The surface that the binder covers on its target, a DUF7668 domain-containing protein from Gammaproteobacteria, is built from strands rich in hydrophobic side chains, together with more polar helices and loops. The binder is a nanobody, and both chains are numbered sequentially rather than by an antibody scheme. All structures and binding effects described here are computed predictions, and none has been measured.

Target sequence: METNSVIKNREAELPIPSKWRSTIAKIVDALVAKDYVLRSVVPNSELRSPDVASQMRSYIEDYGEKLISLSEKCWDSSVYIWQGKDWLALVDLSTDKEEVSDLVMQLSISELEADFKFTVEMVYVP

Starting nanobody: QVQLQESGGGLVQAGGSLRLSCAASGSVSGMDLLTWYRQAPGKQREWVATMNSDGRTKYASSVEGRFTLSRDNAKNTVYLQMNSLKPEDTAVYYCNLLQGLRFYWGQGTQVTVSS

Predicted structure:
């Protein structure tokens, strides 16, 4: 269990639900391929606005290490929390030199009728 | 529990300067990530600049070299110095603060650059 449950609690910082992980991993793999505009089809996902692509490119390419697919440790360190109208997810990213790097991808997740919509907000270093 | 207030906007001629302030008040425990965005009428929100907790900064290419972030930790305030302003810099400027796992937004301050 029990990462399949998606919780609406403003006070609960929780591990990324398992039902979100496939989509999140696909978004990250697009970034690994340097597809910052998400031209590849990732279901129910989008950038908040077109400038997010250049914002993410700036942080990822200036980091000095090669982004790679998420490690299992990144799921252990990444979190989500209910914000009142949608969820915030902070996903730690992996590089060729750091299993859990300082790069963080910020997502907003909202409900659709039977599914979730994933909006990529930025990549940053805390 | 944290409130952000932008100030310093106004009308300025092209080539001029303005300094925007983003002051945080309330239960401020730290300024983990502070980001300036801007939005012109009929356009989507645009990332401008970000300062992390260590004071390291990053800028959108459209403003790099012209805009500078600085911080006054005693006042919980981040400044955006905007030089060599262009008409395309006209927008409402918003600050956004990450503290813990919560994001806070200010109400925005209008910057208008006349040609």
């Amino acid at each position: 269990m029990e990462t399949n449950s998606v919780i609406k609690n403003r006070e609960a910082e929780l591990p990324i639900p398992s039902k979100w992980r496939s989509t999140i991993a696909k978004i990250v793999d697009a970034l690994v391929a340097k597809d910052y505009v998400l031209r590849s089809v990732v279901p129910n996902s989008e950038l908040r606005s077109p400038d997010v692509a250049s914002q993410m490119r700036s942080y990822i390419e200036d980091y000095g290490e090669k982004l790679i697919s998420l490690s299992e440790k990144c799921w252990d360190s990444s979190v989500y929390i209910w914000q009142g109208k949608d969820w915030l997810a902070l996903v730690d990213l992996s590089t060729d030199k750091e299993e859990v790097s300082d790069l963080v991808m910020q997502l907003s997740i909202s409900e659709l009728e039977a599914d979730f919509k994933f909006t990529v907000e930025m990549v940053y270093v805390p | 529990q944290v409130q952000l207030q932008e100030s310093g906007g106004g009308l300025v001629q092209a080539g001029g300067s303005l300094r925007l302030s983003c002051a945080a008040s309330g239960s401020v425990s730290g300024m983990d990530l502070l980001t300036w965005y801007r939005q012109a009428p009929g356009k989507q929100r645009e990332w401008v600049a970000t300062m992390n907790s260590d004071g390291r900064t990053k800028y959108a290419s459209s403003v790099e070299g012209r805009f500078t972030l600085s911080r006054d930790n005693a006042k919980n305030t981040v400044y955006l110095q905007m030089n060599s302003l262009k008409p395309e810099d006209t927008a409402v400027y918003y600050c956004n603060l990450l503290q813990g796992l919560r994001f806070y937004w200010g109400q925005g301050t209008q910057v208008t650059v006349s040609s």

Each round applies edits to the best design so far, initially the starting nanobody. Its three binding loops are called CDR1, CDR2 and CDR3.

Round 1 combines T50M in CDR2 with L101A in CDR3, and predicted binding is far weaker. Binder L101 lies against target E13, V79, I81 and L90, and its backbone hydrogen-bonds to target Q83. Alanine keeps that bond and adds one to E13, but loses the hydrophobic partners. Methionine packs against target Q55, Y59 and M122, where threonine only grazes the last two. The lost packing at 101 is a plausible cause, although paired edits cannot be judged separately.

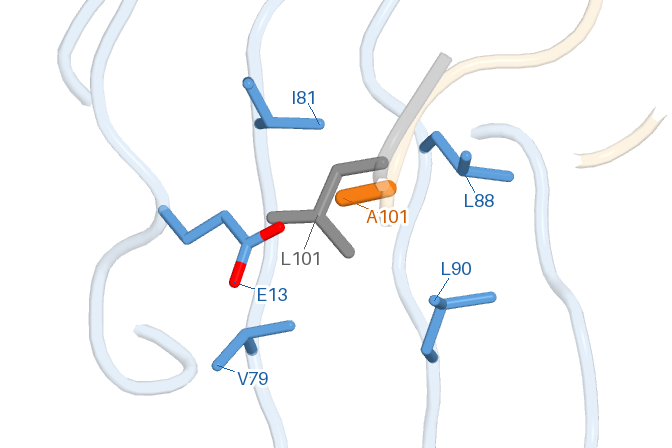
L101A, with the old side chain in gray, the new one in orange, and target E13, V79, I81, L88 and L90 in blue. Each close-up shows one of several predicted models, with close polar atoms joined by dashes; the text follows the consensus of the predictions, so the two can differ.

Round 2, L33I in CDR1 with L101V, ranks far lower. Binder L33 rests on target M122 and Y124, whereas isoleucine retains only Y124. Valine at 101 still meets target E13 and I81 but loses V79 and L90. Both replacements are hydrophobic but branch closer to the backbone than leucine, which suggests that shape and reach matter here.

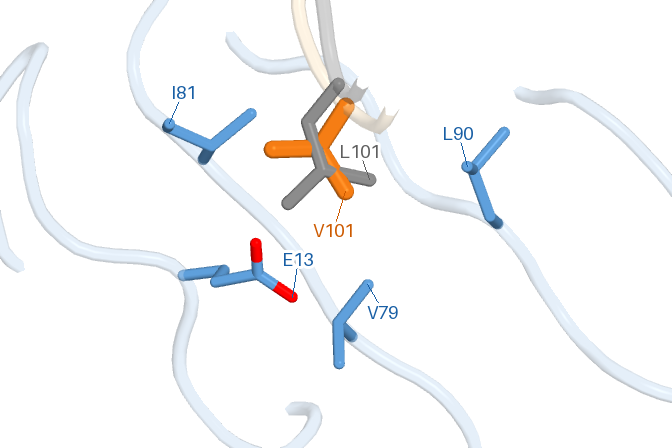
L101V beside target E13, V79, I81 and L90.

In round 3, T35Q in CDR1 and K58Q in CDR2 are expected to reduce affinity greatly. Binder T35 only brushes target M122. Binder K58 does more, packing along target Y59, hydrogen-bonding to S58 and forming a salt bridge with D62. Neutral glutamine cannot supply that charge pair, but the variant has no reliable modelled placement, so its contacts are unknown.

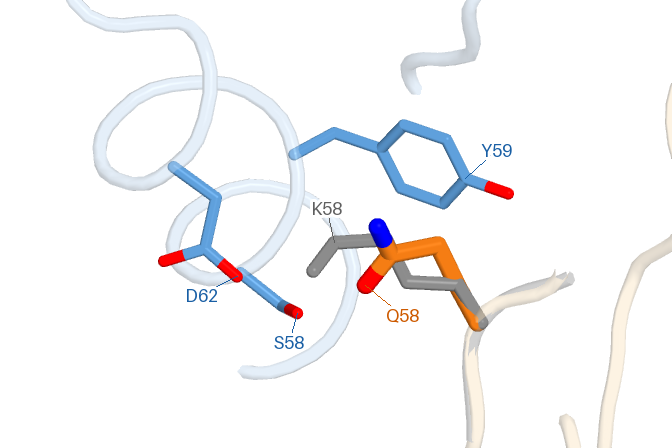
K58Q overlaid on the earlier pose, near target S58, Y59 and D62.

Round 4 makes R56E in CDR2 and R102T in CDR3, giving much weaker predicted binding. Binder R56 scarcely reaches target V125, while binder R102 hydrogen-bonds to the backbone of target R10 and forms a salt bridge with E11. The new complex is uncertain, though removing positive charge plausibly suits this partly acidic surface poorly.

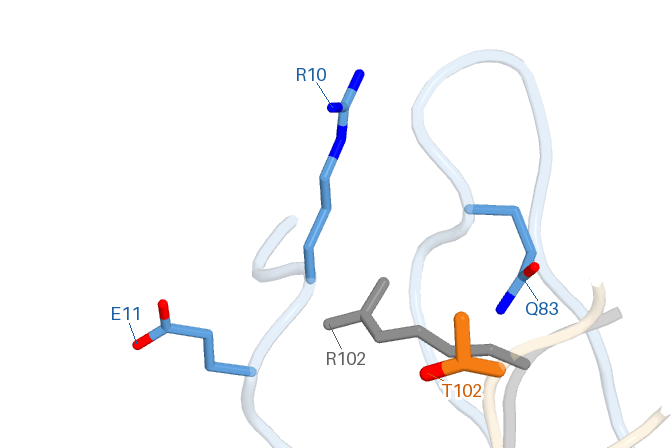
R102T with target R10, E11 and Q83.

With L98E and R102Y, both in CDR3, round 5 ranks far lower. Glutamate puts a charge where leucine lies against target Y124, and tyrosine removes the charge that pairs with target E11. Either could be costly, and no dependable structure emerges to distinguish them.

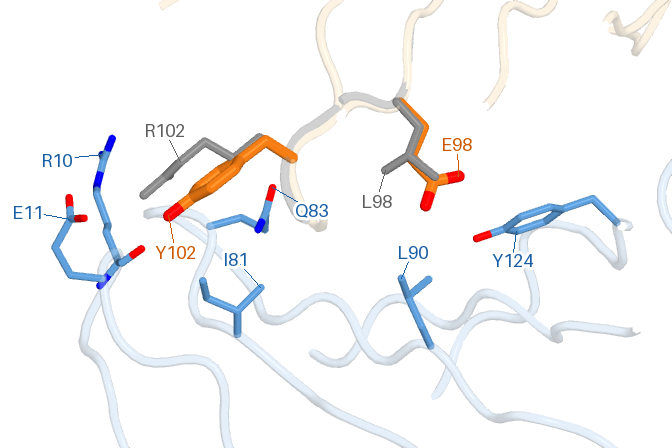
R102Y and L98E superimposed on the earlier pose, with target R10, E11, Q83 and Y124.

Round 6 introduces T50W and R102W, and the expected affinity falls sharply. The bulky ring at 50 may crowd target Y59 and M122, while the one at 102 lacks arginine's charge and flexibility. These remain inferences, because the variant cannot be placed with confidence.

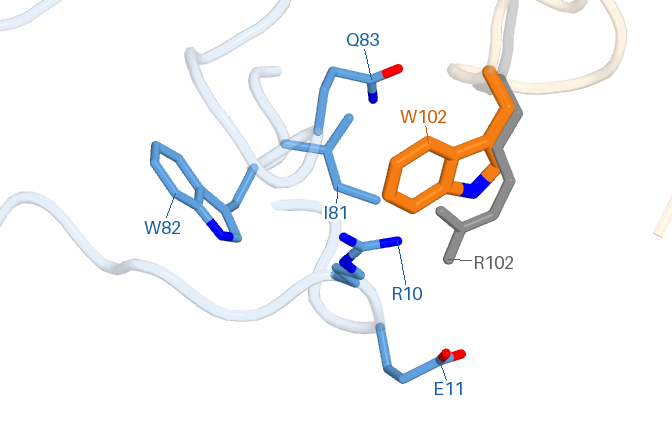
R102W on the earlier pose, among target R10, E11, I81, W82 and Q83.

For L33V with L101F in round 7, predicted binding is far weaker. Valine, like isoleucine, holds target Y124 but loses M122. Phenylalanine touches target E13 and V79, giving up I81, L90 and the backbone bond to Q83. Binder N52 in CDR2 also stops packing against target P126, so the disturbance appears to spread beyond the edited sites.

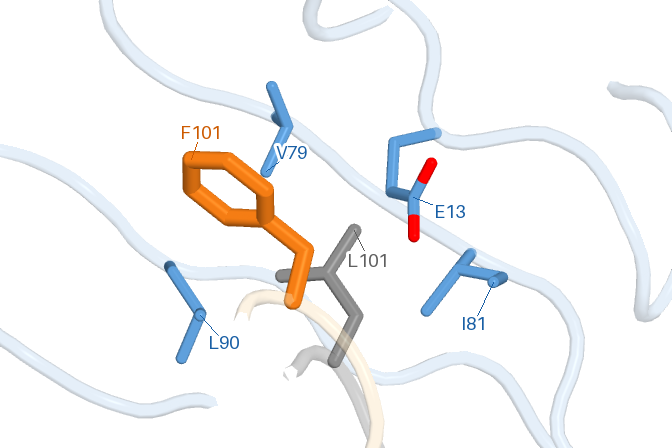
L101F next to target E13, V79, I81 and L90.

Round 8 pairs L33V with T50F and ranks much lower. Both positions lie near target M122, so shortening one side chain and enlarging the other may spoil a shared fit. No trustworthy pose is available to check this.

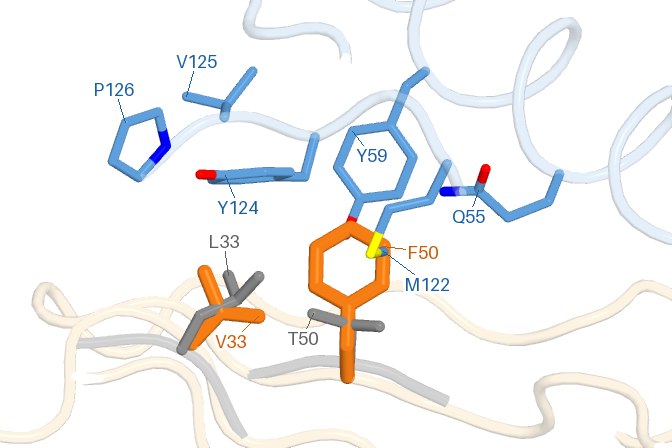
L33V and T50F laid over the earlier pose, with target Q55, Y59, M122 and Y124.

In round 9, D54T in CDR2 and F103Y in CDR3 are expected to enhance affinity. Tyrosine preserves phenylalanine's packing against target L88 and Q106 and, with a hydroxyl now available, adds a hydrogen bond to Q106. Binder L98 meanwhile loses its contact with target Y124. The new bond is an attractive explanation, but D54T, despite making no lasting contact before or after, removes a negative charge and may also contribute. Both edits carry forward into the best design so far.

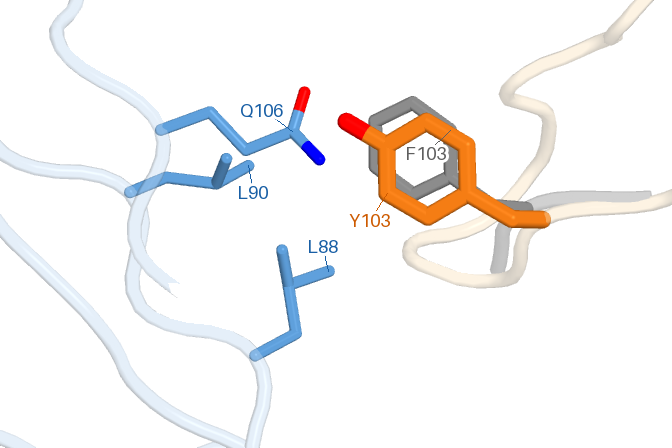
F103Y beside target L88, L90 and Q106.

Round 10 adds L33Y and R102S to that design, and predicted binding is much weaker. Tyrosine demands more room beside target M122 and Y124, and serine is probably too short to reach target R10 and E11 as arginine does. Where this variant would sit is unclear.

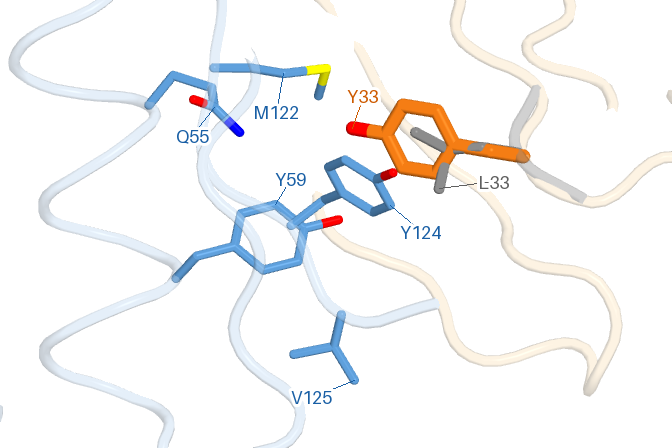
L33Y overlaid on the earlier pose, near target Q55, Y59, M122 and Y124.

Round 11, K58G with Y103F, ranks far below the best design so far. Glycine removes the side chain that engages target S58, Y59 and D62, and phenylalanine removes the hydroxyl near target Q106. The resulting arrangement is uncertain. Since the starting nanobody accommodates F103, suspicion falls mainly on the glycine.

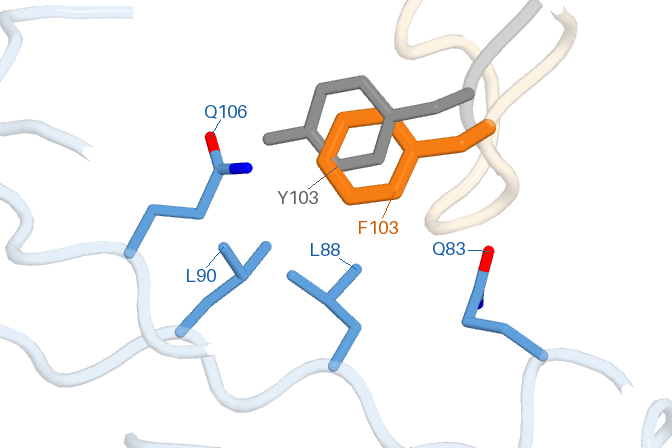
Y103F with target Q83, L88, L90 and Q106.

Round 12 makes S53K in CDR2 and Y103K, and predicted binding is stronger. Lysine at 103 still packs against target L88 and hydrogen-bonds to Q106, and it gains a backbone bond to Q83, so an aromatic ring seems unnecessary. Neighbouring binder R102 now bonds to the backbone of target W82 as well as R10 and lies against Q83, without its salt bridge to E11. Binder S53 grazes target P126, whereas K53 has no steady partner. The new CDR3 bonds, the added positive charge or both may be responsible. Both edits join the best design so far.

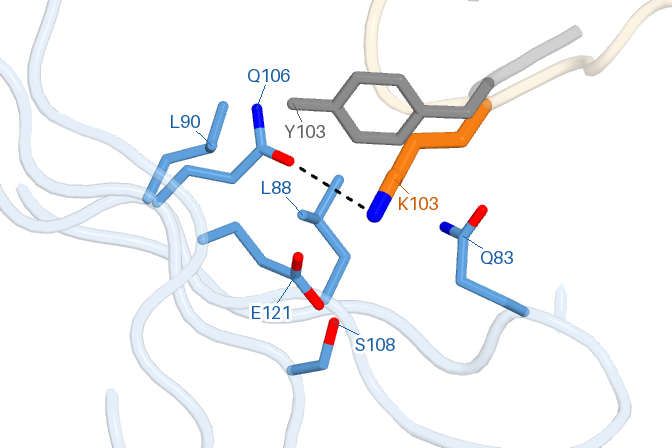
Y103K among target Q83, L88, Q106 and E121.

In round 13, L101D and R102F are expected to reduce affinity severely. Aspartate brings a charge to the hydrophobic patch of target V79, I81 and L90, close to acidic E13. The phenylalanine side chain cannot donate hydrogen bonds to the target backbone. Both look unfavourable chemically, although the modelled complex is too uncertain to confirm it.

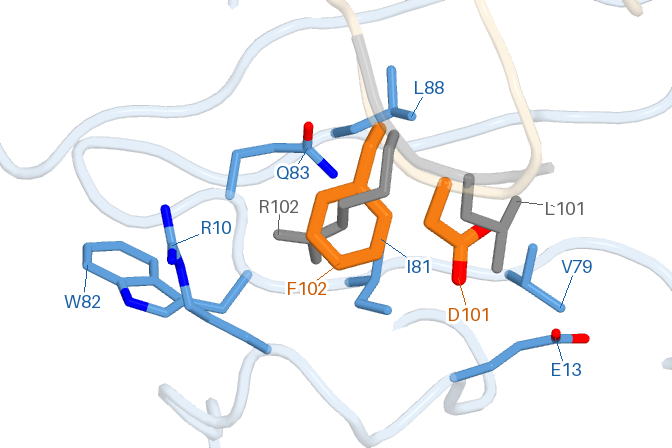
L101D and R102F on the earlier pose, with target R10, E13, V79, I81 and W82.

Round 14 combines K58S with L101F and ranks lower. Serine only skims target Q55 and Y59, losing the bonds to S58 and D62. Unlike in round 7, phenylalanine keeps all of leucine's partners, so the ring can apparently fit. Elsewhere, binder N52 leaves target P126, binder W47 moves its backbone bond from target D51 to S49, and binder Y37 and T50 gain contacts with target E121 and M122, respectively. The missing lysine is the likelier cause, though it is not isolated.

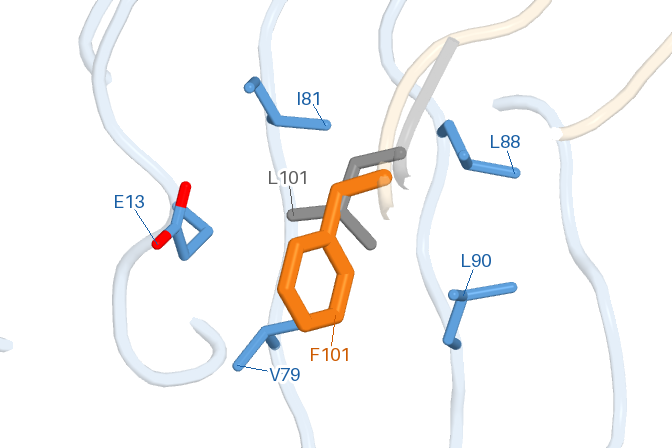
L101F against target E13, V79, I81, L88 and L90.

With L33F and L101S in round 15, predicted binding is far weaker. Phenylalanine retains target M122 and Y124. Serine hydrogen-bonds to target E13 but abandons V79, I81 and L90. Binder L98 regains target Y124, while binder N52 loses target P126. As in round 1, an extra polar bond seems a poor exchange for hydrophobic packing.

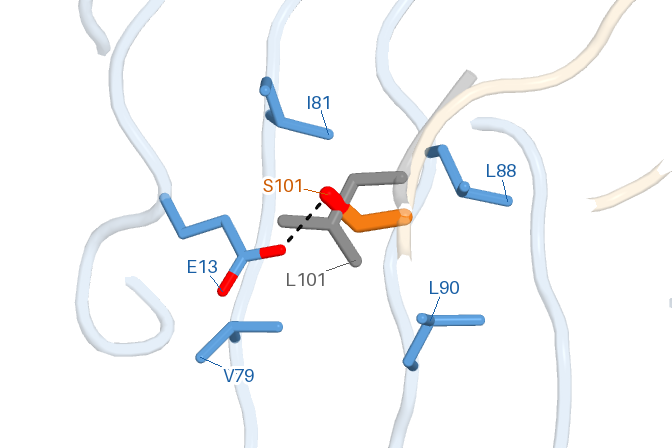
L101S near target E13, V79, I81, L88 and L90.

Round 16, K58D with R102N, ranks far lower. Aspartate still contacts target S58 and Y59 but cannot pair with the like-charged D62. Asparagine loses the bonds to the backbone of target R10 and W82 and hardly reaches Q83. Binder Y37, W47 and N52 change contacts as in round 14, and binder T35 settles against target M122. This rearrangement apparently cannot replace two long, positive side chains.

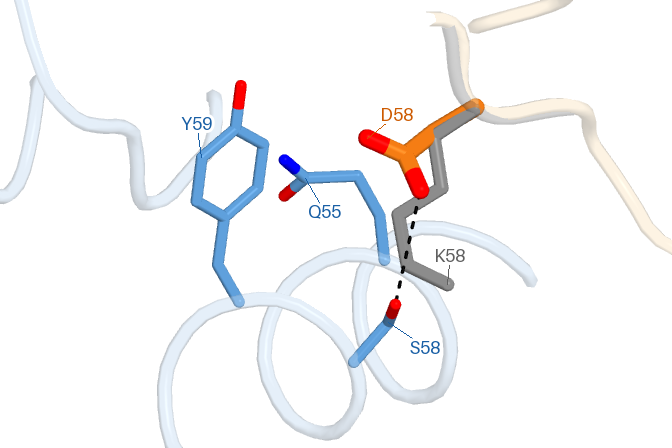
K58D with the old binder laid onto the new pose, beside target Q55, S58 and Y59.

The best design overall comes from round 12 and carries S53K, D54T and F103K relative to the start. It ranks far higher than the starting nanobody, and its interface is predicted with confidence.

Final nanobody: QVQLQESGGGLVQAGGSLRLSCAASGSVSGMDLLTWYRQAPGKQREWVATMNKTGRTKYASSVEGRFTLSRDNAKNTVYLQMNSLKPEDTAVYYCNLLQGLRKYWGQGTQVTVSS

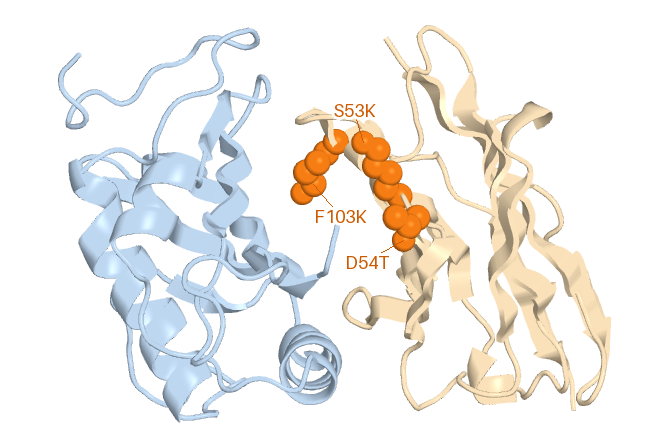
The final complex, with the target in pale blue, the binder in pale orange and the side chains changed from the start as orange spheres.

For this target, the predictions favor hydrophobic packing on the strands, flanked by long, positive side chains. Binder L101 covers target V79, I81 and L90, and binder L33 covers M122 and Y124. Binder K58 pairs with target D62, while binder R102 bonds to the backbone of R10 and W82. Position 103 does best with a side chain that both packs against target L88 and hydrogen-bonds to Q106, as tyrosine and lysine do. Unedited residues complete the interface, with binder N52 holding the target's C-terminus and framework residues 44 to 47 engaging target S49 to D51, Q55 and E121.

The predictions disfavor small or polar residues at 101, beta-branched residues at 33, bulky residues at 50, and loss of the positive side chains at 58 and 102. Because every round pairs two edits, these preferences are most convincing where they recur with different partners, as they do at 58, 101 and 102.